The binder covers a patch of an ArsR-type helix-turn-helix domain protein from Thermodesulfobacteriota where helices meet two strands and their connecting loop. This surface mixes nonpolar side chains with threonines and positively charged residues.

Target: MNTQYLQTLPDDWEAVARVFSALGDATRQKILLLFEPGESISLKSLTELLPLSRTAVTHHVTTLVRAGLLQPSKRGREVYYSLDLELAIEALDKVRTYAAEMLAASGEQMP

Starting design, a 65-residue minibinder: SKRALVERFRTAAEATSDMDELIQMFFETILDINDLEPGPDDDEILSSLFNVYMAGKARIEEAAQ

Computed backbone of the complex, before any changes:
Amino acid sequence: MNTQYLQTLPDDWEAVARVFSALGDATRQKILLLFEPGESISLKSLTELLPLSRTAVTHHVTTLVRAGLLQPSKRGREVYYSLDLELAIEALDKVRTYAAEMLAASGEQMP
Amino acid sequence: SKRALVERFRTAAEATSDMDELIQMFFETILDINDLEPGPDDDEILSSLFNVYMAGKARIEEAAQ
Repeated sequence: MNTQYLQTLPDDWEAVARVFSALGDATRQKILLLFEPGESISLKSLTELLPLSRTAVTHHVTTLVRAGLLQPSKRGREVYYSLDLELAIEALDKVRTYAAEMLAASGEQMP
Repeated sequence: SKRALVERFRTAAEATSDMDELIQMFFETILDINDLEPGPDDDEILSSLFNVYMAGKARIEEAAQ
């Protein structure tokens, strides 16, 4: 057993935790599924489309932006969001690699 | 006014060290501005807001390193 409990996550694992926390909510998954490939959606459109209060929309979008899943950009007189999955792919790969290494090490210990 | 909303956000953005709070206030300010009638200065106003946001983001990220 590793007897050292970390007080804080390493930075790359903090990024992973934010991605999984963001994706672990059905409402946030539905928001992401609104986006077609390459599409940008304005904050105004999101607040009009979703059956949520303004505060709930801004909270969910904040969580998605903080995790790096949405990127805000200025487009003329409006602010738009686009889907960015590079960090999500990196987070998934990190967890998959860790799991594969743990499984491999466990198989080496079997008789 | 829209410019007053930007200055309110600037003051709050400079006072916070919490990235979630910065992002939340930025989105709320966008929505507050959108509630006001469209005007000829909207592009400049939105650019100013975005610049304040990016500066706050960079400051908080630098402090976390």

At the start, the binder's second helix lies mainly against the target's helices, while its third helix reaches target Lys74 and Arg77. All structures and effects on binding described here are computed, not measured. Each trial makes one or more swaps in the parent sequence, meaning the best design so far.

## Trial 1: L31K

Problem: If L31K were the only difference from the parent sequence, would binding remain the same?

Solution: No, it is predicted to decrease. Binder Leu31, on the second helix, rests against target Leu43, Thr47 and Arg54. The variant cannot be placed reliably, perhaps because lysine brings a positive charge beside both a nonpolar leucine and an arginine.

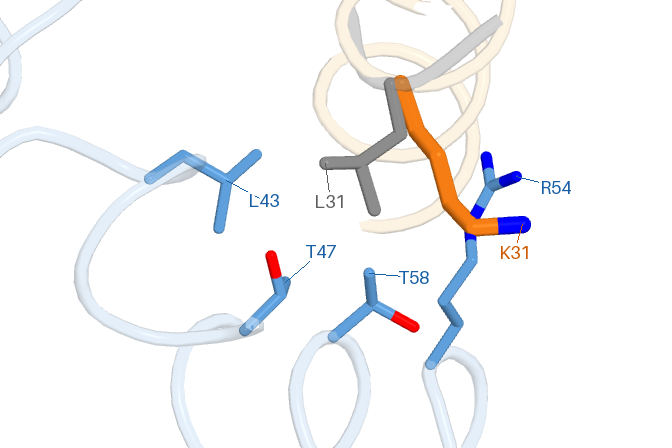
L31K overlaid on the parent pose, with the old side chain gray, the new one orange, and target Leu43, Thr47, Arg54 and Thr58 blue. Throughout, dashed lines are the polar contacts of just the one model drawn; the discussion ignores those that don't recur across predictions.

## Trial 2: L31S+F50D

Problem: Would L31S+F50D be preferred over the parent sequence for engaging the target?

Solution: No, the parent sequence is predicted to bind better. Serine offers little to replace binder Leu31 against target Leu43, and aspartate removes the third-helix ring lying against target Lys74. No dependable pose emerges, and either swap could be responsible.

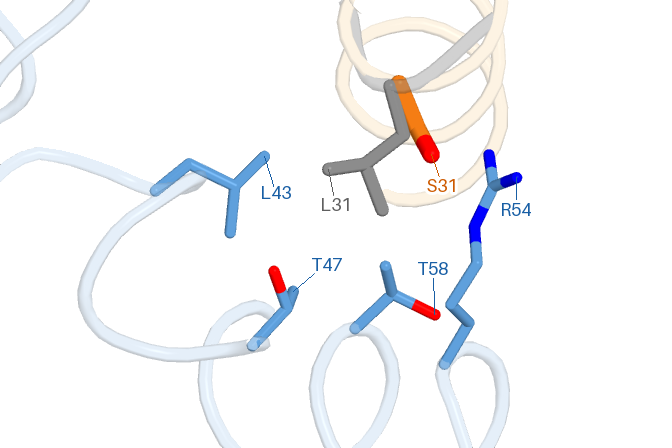
L31S overlaid on the parent pose, beside target Leu43, Thr47 and Arg54.

## Trial 3: L31D+P40Q

Problem: Does L31D+P40Q help or harm binding?

Solution: It harms predicted binding. Binder Pro40 sits in a loop without lasting target contact, so suspicion falls on the charge replacing binder Leu31. However, the variant's placement is uncertain, and this trial cannot separate the swaps.

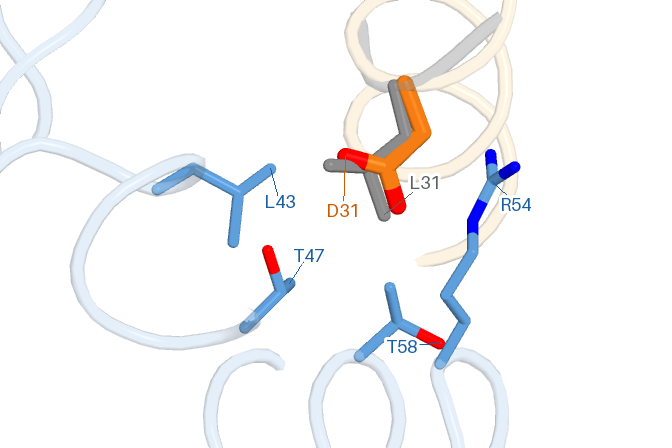
L31D overlaid on the parent pose, beside target Leu43, Thr47 and Arg54.

## Trial 4: L46M

Problem: With L46M as the only change, would binding stay the same?

Solution: No, it is predicted to increase. On the binder's third helix, Leu46 touches target Lys74 and Arg77, whereas Met46 touches only Arg77. That arginine also gains a backbone hydrogen bond from binder Leu36 and contact with binder Pro38. Elsewhere, binder Glu28 forms a salt bridge with target Arg54, while binder Gln24 leaves target Thr58. Flexible, unbranched methionine may let the target's loop settle more comfortably. L46M is carried forward.

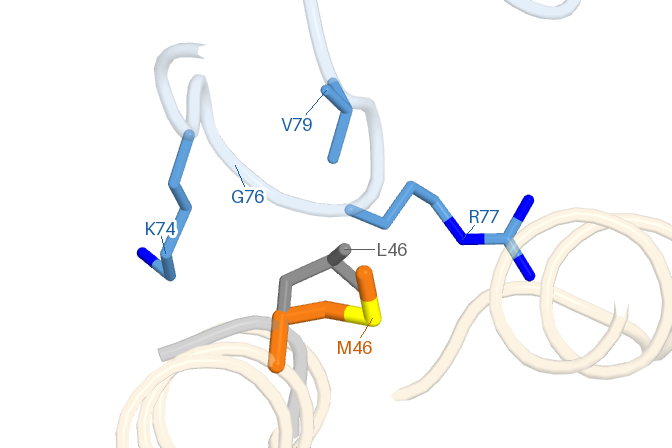
L46M beside target Lys74, Gly76, Arg77 and Val79.

## Trial 5: M46W

Problem: Would M46W engage the target better than the parent sequence?

Solution: No, the parent sequence is expected to bind far better. Binder Met46 lies along target Arg77, but with tryptophan there is no convincing arrangement of the complex. The rigid double ring may be too bulky for a space that accepts leucine or methionine.

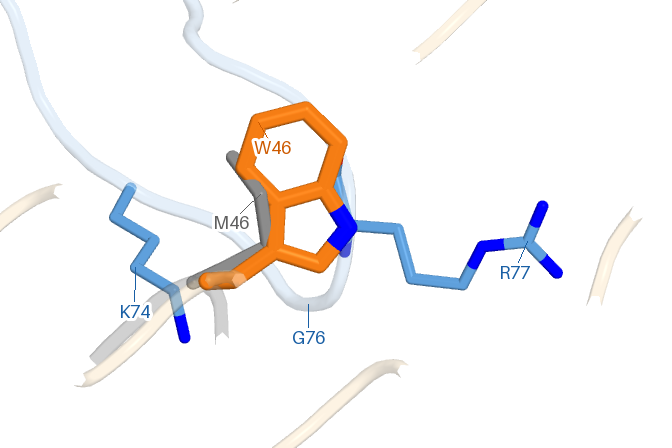
M46W beside target Lys74, Gly76 and Arg77.

## Trial 6: F26L

Problem: Put plainly, does F26L help or harm?

Solution: It greatly helps predicted binding. Neither side chain at this second-helix position steadily touches the target, so direct contacts do not explain the gain. Nearby, binder Phe27 reaches target Val79 and binder Gln24 regains its hydrogen bond to target Thr58, although binder Glu28 loses its salt bridge. The helix may be seated differently. F26L is carried forward.

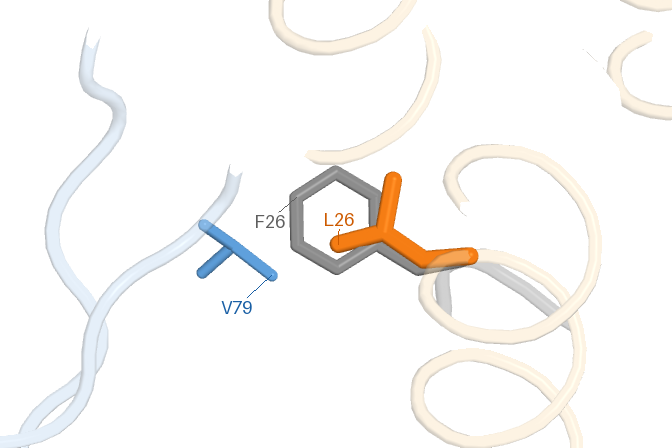
F26L near target Val79.

## Trial 7: L31D

Problem: If L31D were the sole swap, would binding be unchanged?

Solution: No, it is predicted to fall sharply. Binder Leu31 fits against target Leu43, Thr47 and Arg54, whereas the aspartate variant has no trustworthy pose. Aspartate could in principle pair with that arginine, yet both charges fare poorly here, suggesting that nonpolar packing matters more.

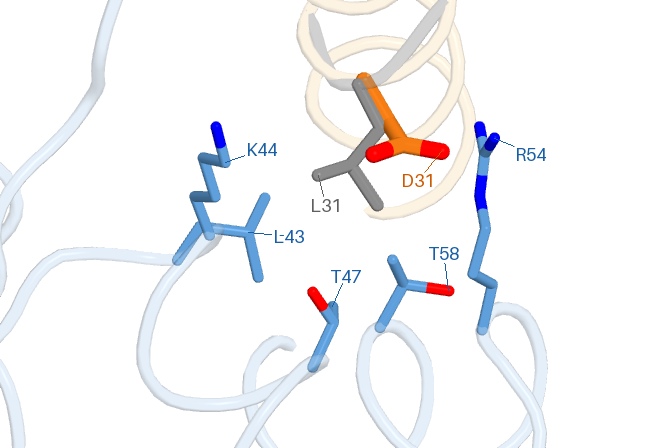
L31D overlaid on the parent pose, beside target Leu43, Lys44, Thr47 and Arg54.

## Trial 8: I23S

Problem: Would I23S be preferred over the parent sequence?

Solution: No, the parent sequence has better predicted binding. Binder Ile23, on the second helix, leans on target Thr62 and Arg66, which serine only grazes. Isoleucine probably covers the threonine's methyl group and the arginine's hydrocarbon stem in a way that a short polar side chain cannot.

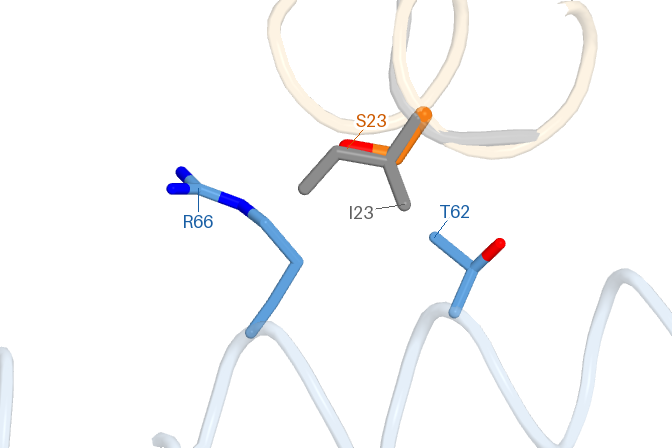
I23S beside target Thr62 and Arg66.

## Trial 9: F27Y+D35A

Problem: Is F27Y+D35A helpful or harmful to binding?

Solution: It is predicted to be very harmful. Binder Phe27, on the second helix, nestles among target Leu43, Thr58, Val61, Val65, Pro72, Val79 and Tyr81. Tyrosine loses Val65, Pro72 and Val79 from that set, perhaps because its hydroxyl suits the largely nonpolar pocket poorly. Alanine also removes the salt bridge from binder Asp35 to target Arg54, so the blame cannot be assigned.

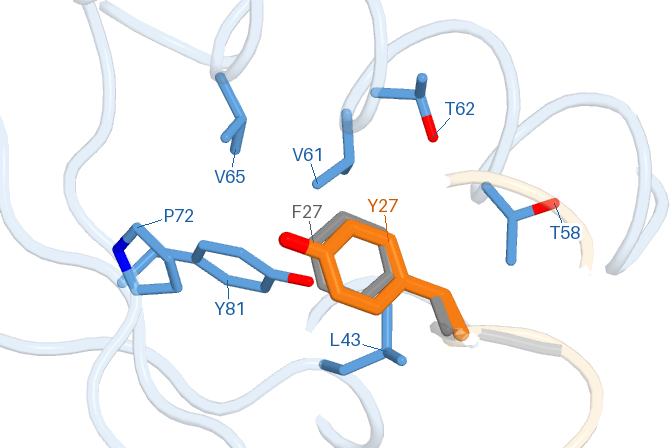
F27Y among target Leu43, Val61, Val65, Pro72 and Tyr81.

## Trial 10: M19Y+F27A

Problem: Would binding remain the same with M19Y+F27A?

Solution: No, a large decrease is predicted. On the binder's second helix, Tyr19 meets target Arg66 as methionine does, but Ala27 reaches only target Thr58. New contacts from binder Phe50 to target Ser73 and Val79 do not compensate. An emptied pocket is the likelier cause, though neither swap is tested alone.

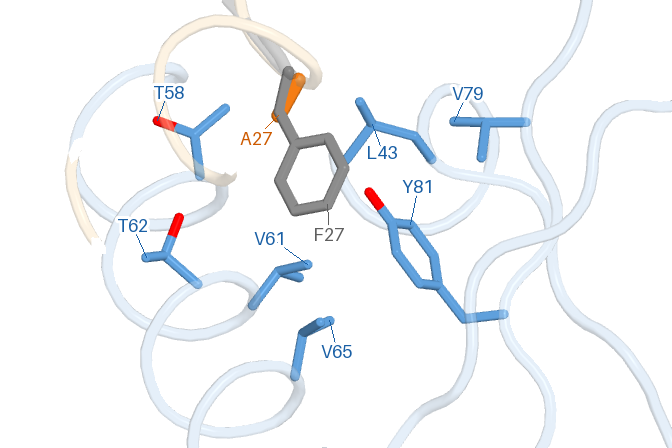
F27A among target Leu43, Thr58, Val61, Val65 and Tyr81.

## Trial 11: I30E

Problem: Would I30E be favored over the parent sequence?

Solution: No, the parent sequence is predicted to bind far better. Binder Ile30, on the second helix, makes a nonpolar contact with target Val79. The glutamate variant finds no reliable position, plausibly because burying a charge against valine is costly.

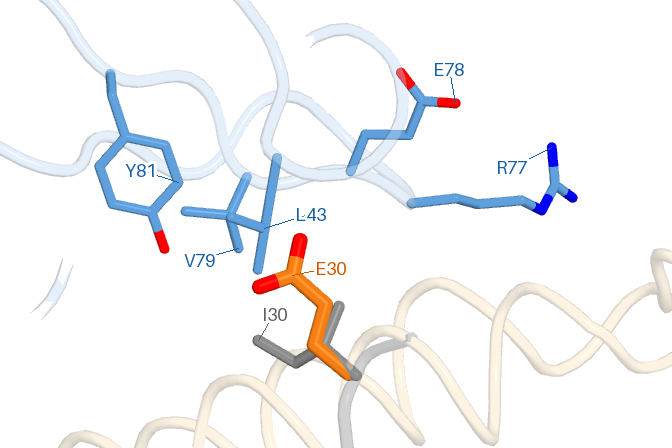
I30E near target Leu43, Glu78, Val79 and Tyr81.

## Trial 12: N34Y

Problem: Does N34Y help binding or harm it?

Solution: It severely harms modelled binding. Binder Asn34, late in the second helix, hydrogen-bonds to the backbone of target Arg77. Tyrosine touches target Leu43, Lys44, Arg77 and Glu78 and bonds to the backbone of target Val79. However, the binder shifts, drawing its Phe27 off target Thr58 and Val79 and its Gln24 off target His59. The ring seems to gain local contacts at the expense of the overall fit.

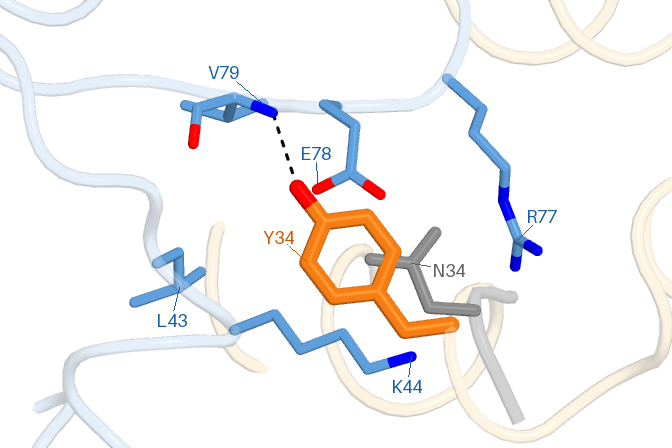
N34Y among target Leu43, Lys44, Arg77, Glu78 and Val79.

## Trial 13: L31A+L36F

Problem: If only L31A+L36F changed, would binding hold steady?

Solution: No, it is expected to drop steeply. Alanine is probably too short to replace binder Leu31 against target Leu43, Thr47 and Arg54. Phenylalanine might also disturb the loop where binder Leu36 bonds through its backbone to target Arg77. The resulting pose is uncertain, and the two effects remain entangled.

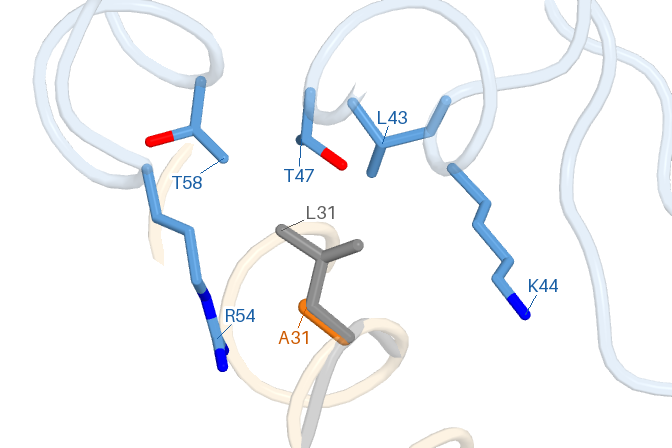
L31A overlaid on the parent pose, beside target Leu43, Thr47 and Arg54.

## Trial 14: N34D

Problem: Would N34D be a better choice than the parent sequence?

Solution: No, predicted binding favors the parent sequence. Binder Asp34 forms salt bridges with target Lys44 and Arg77, and its own backbone bonds to the latter. Yet its side chain cannot donate asparagine's hydrogen bond to that arginine's backbone, a bond that may be worth more than the added charge pairs.

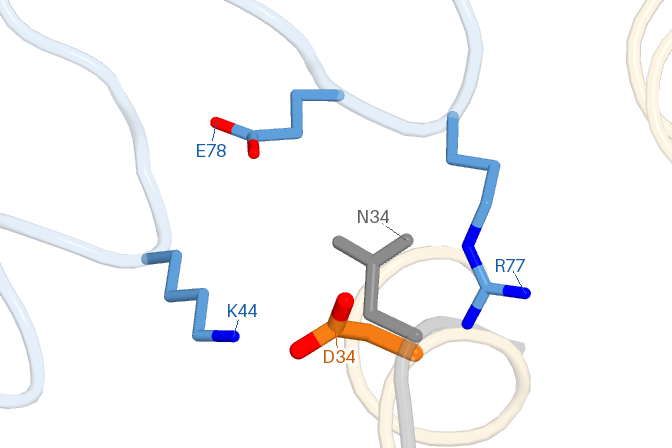
N34D beside target Lys44, Arg77 and Glu78.

## Trial 15: F27W

Problem: In plain terms, does F27W help or harm?

Solution: Neither, really: predicted binding is about the same. Tryptophan keeps the partners of binder Phe27 and adds packing and a hydrogen bond with target Thr62. The cost of fitting a larger ring may offset these additions. The parent sequence stays as it is.

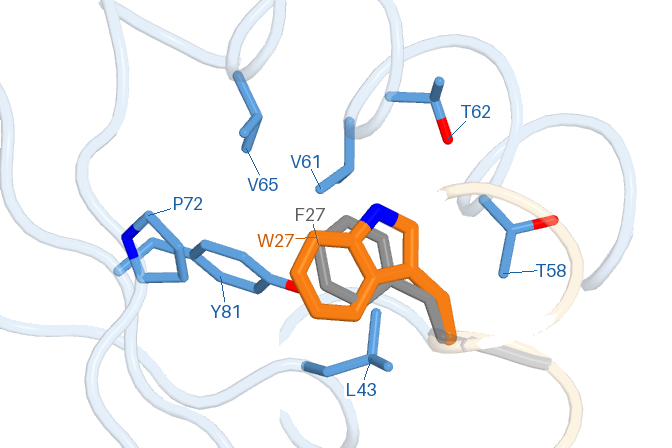
F27W among target Leu43, Val61, Thr62, Val65 and Tyr81.

## Trial 16: L26F+F27L

Problem: Would L26F+F27L leave binding unchanged?

Solution: No, a large increase is predicted. Binder Leu27 sits against target Leu43, Thr58, Val61, Thr62 and Tyr81, while the restored binder Phe26 takes over contact with target Val79. Binder Ile30 reaches target Leu43, and binder Glu28 and Asp43 form salt bridges with target Arg54 and Lys74, respectively. Both swaps are carried forward.

This variant differs from that of trial 4 only by F27L, so leucine is favored at binder position 27 when Phe26 is present. Since F26L also helps beside Phe27, two adjacent phenylalanines may seat the helix less well than one paired with leucine.

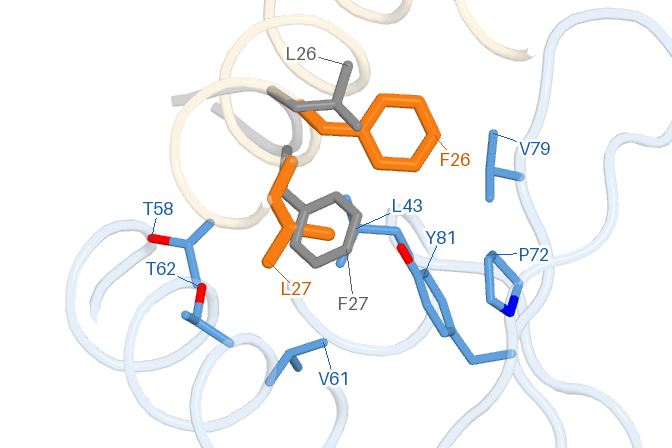
L26F+F27L among target Leu43, Thr58, Val61, Thr62, Val79 and Tyr81.

## Trial 17: F50D

Problem: Would F50D be preferred over the parent sequence?

Solution: No, the parent sequence is computed to bind far better. Binder Phe50 spreads across target Pro72, Ser73, Lys74 and Val79, whereas aspartate retains only the lysine, forming a salt bridge. Despite some new contacts elsewhere, binder Ile23 loses target Val65 and binder Leu27 loses target Val61. A charge pair apparently cannot replace the ring's broad coverage of the strands.

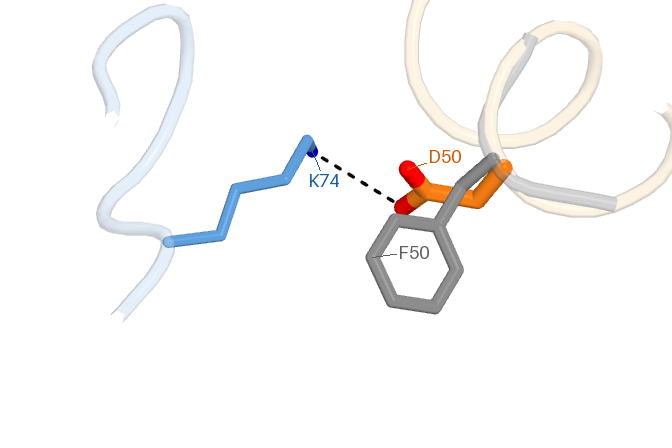
F50D beside target Lys74, with the parent binder overlaid on the new pose.

## What the target wants

The best design overall carries F27L+L46M relative to the start and is predicted to bind far better: SKRALVERFRTAAEATSDMDELIQMFLETILDINDLEPGPDDDEIMSSLFNVYMAGKARIEEAAQ

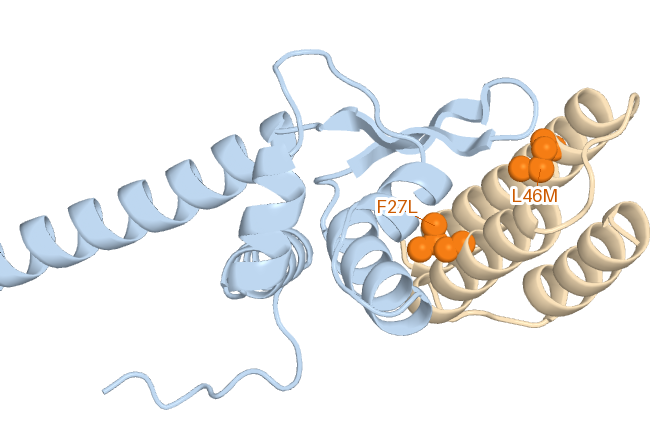
The final complex, with the target pale blue, the binder pale orange and the F27L+L46M side chains as orange spheres.

The predictions favor a nonpolar face on the binder's second helix: Ile23, Leu27, Ile30 and Leu31 against the target's helices, with binder Phe26 beside target Val79. On the binder's third helix, they favor flexible Met46 along target Lys74 and Arg77, and aromatic Phe50 across the strands.

Around this core, the favored design has a neutral hydrogen-bond donor, binder Asn34, facing the backbone of target Arg77. Acidic binder residues pair with target Arg54, Arg66, Lys74 and Arg77, although no trial isolates their value.

The predictions argue against charge at binder positions 30, 31, 34 and 50, a small polar residue at 23, and bulky rings at 34 or 46. Less certainly, they discourage very small side chains at 27 and 31. Throughout, they favor preserving close packing over simply adding contacts.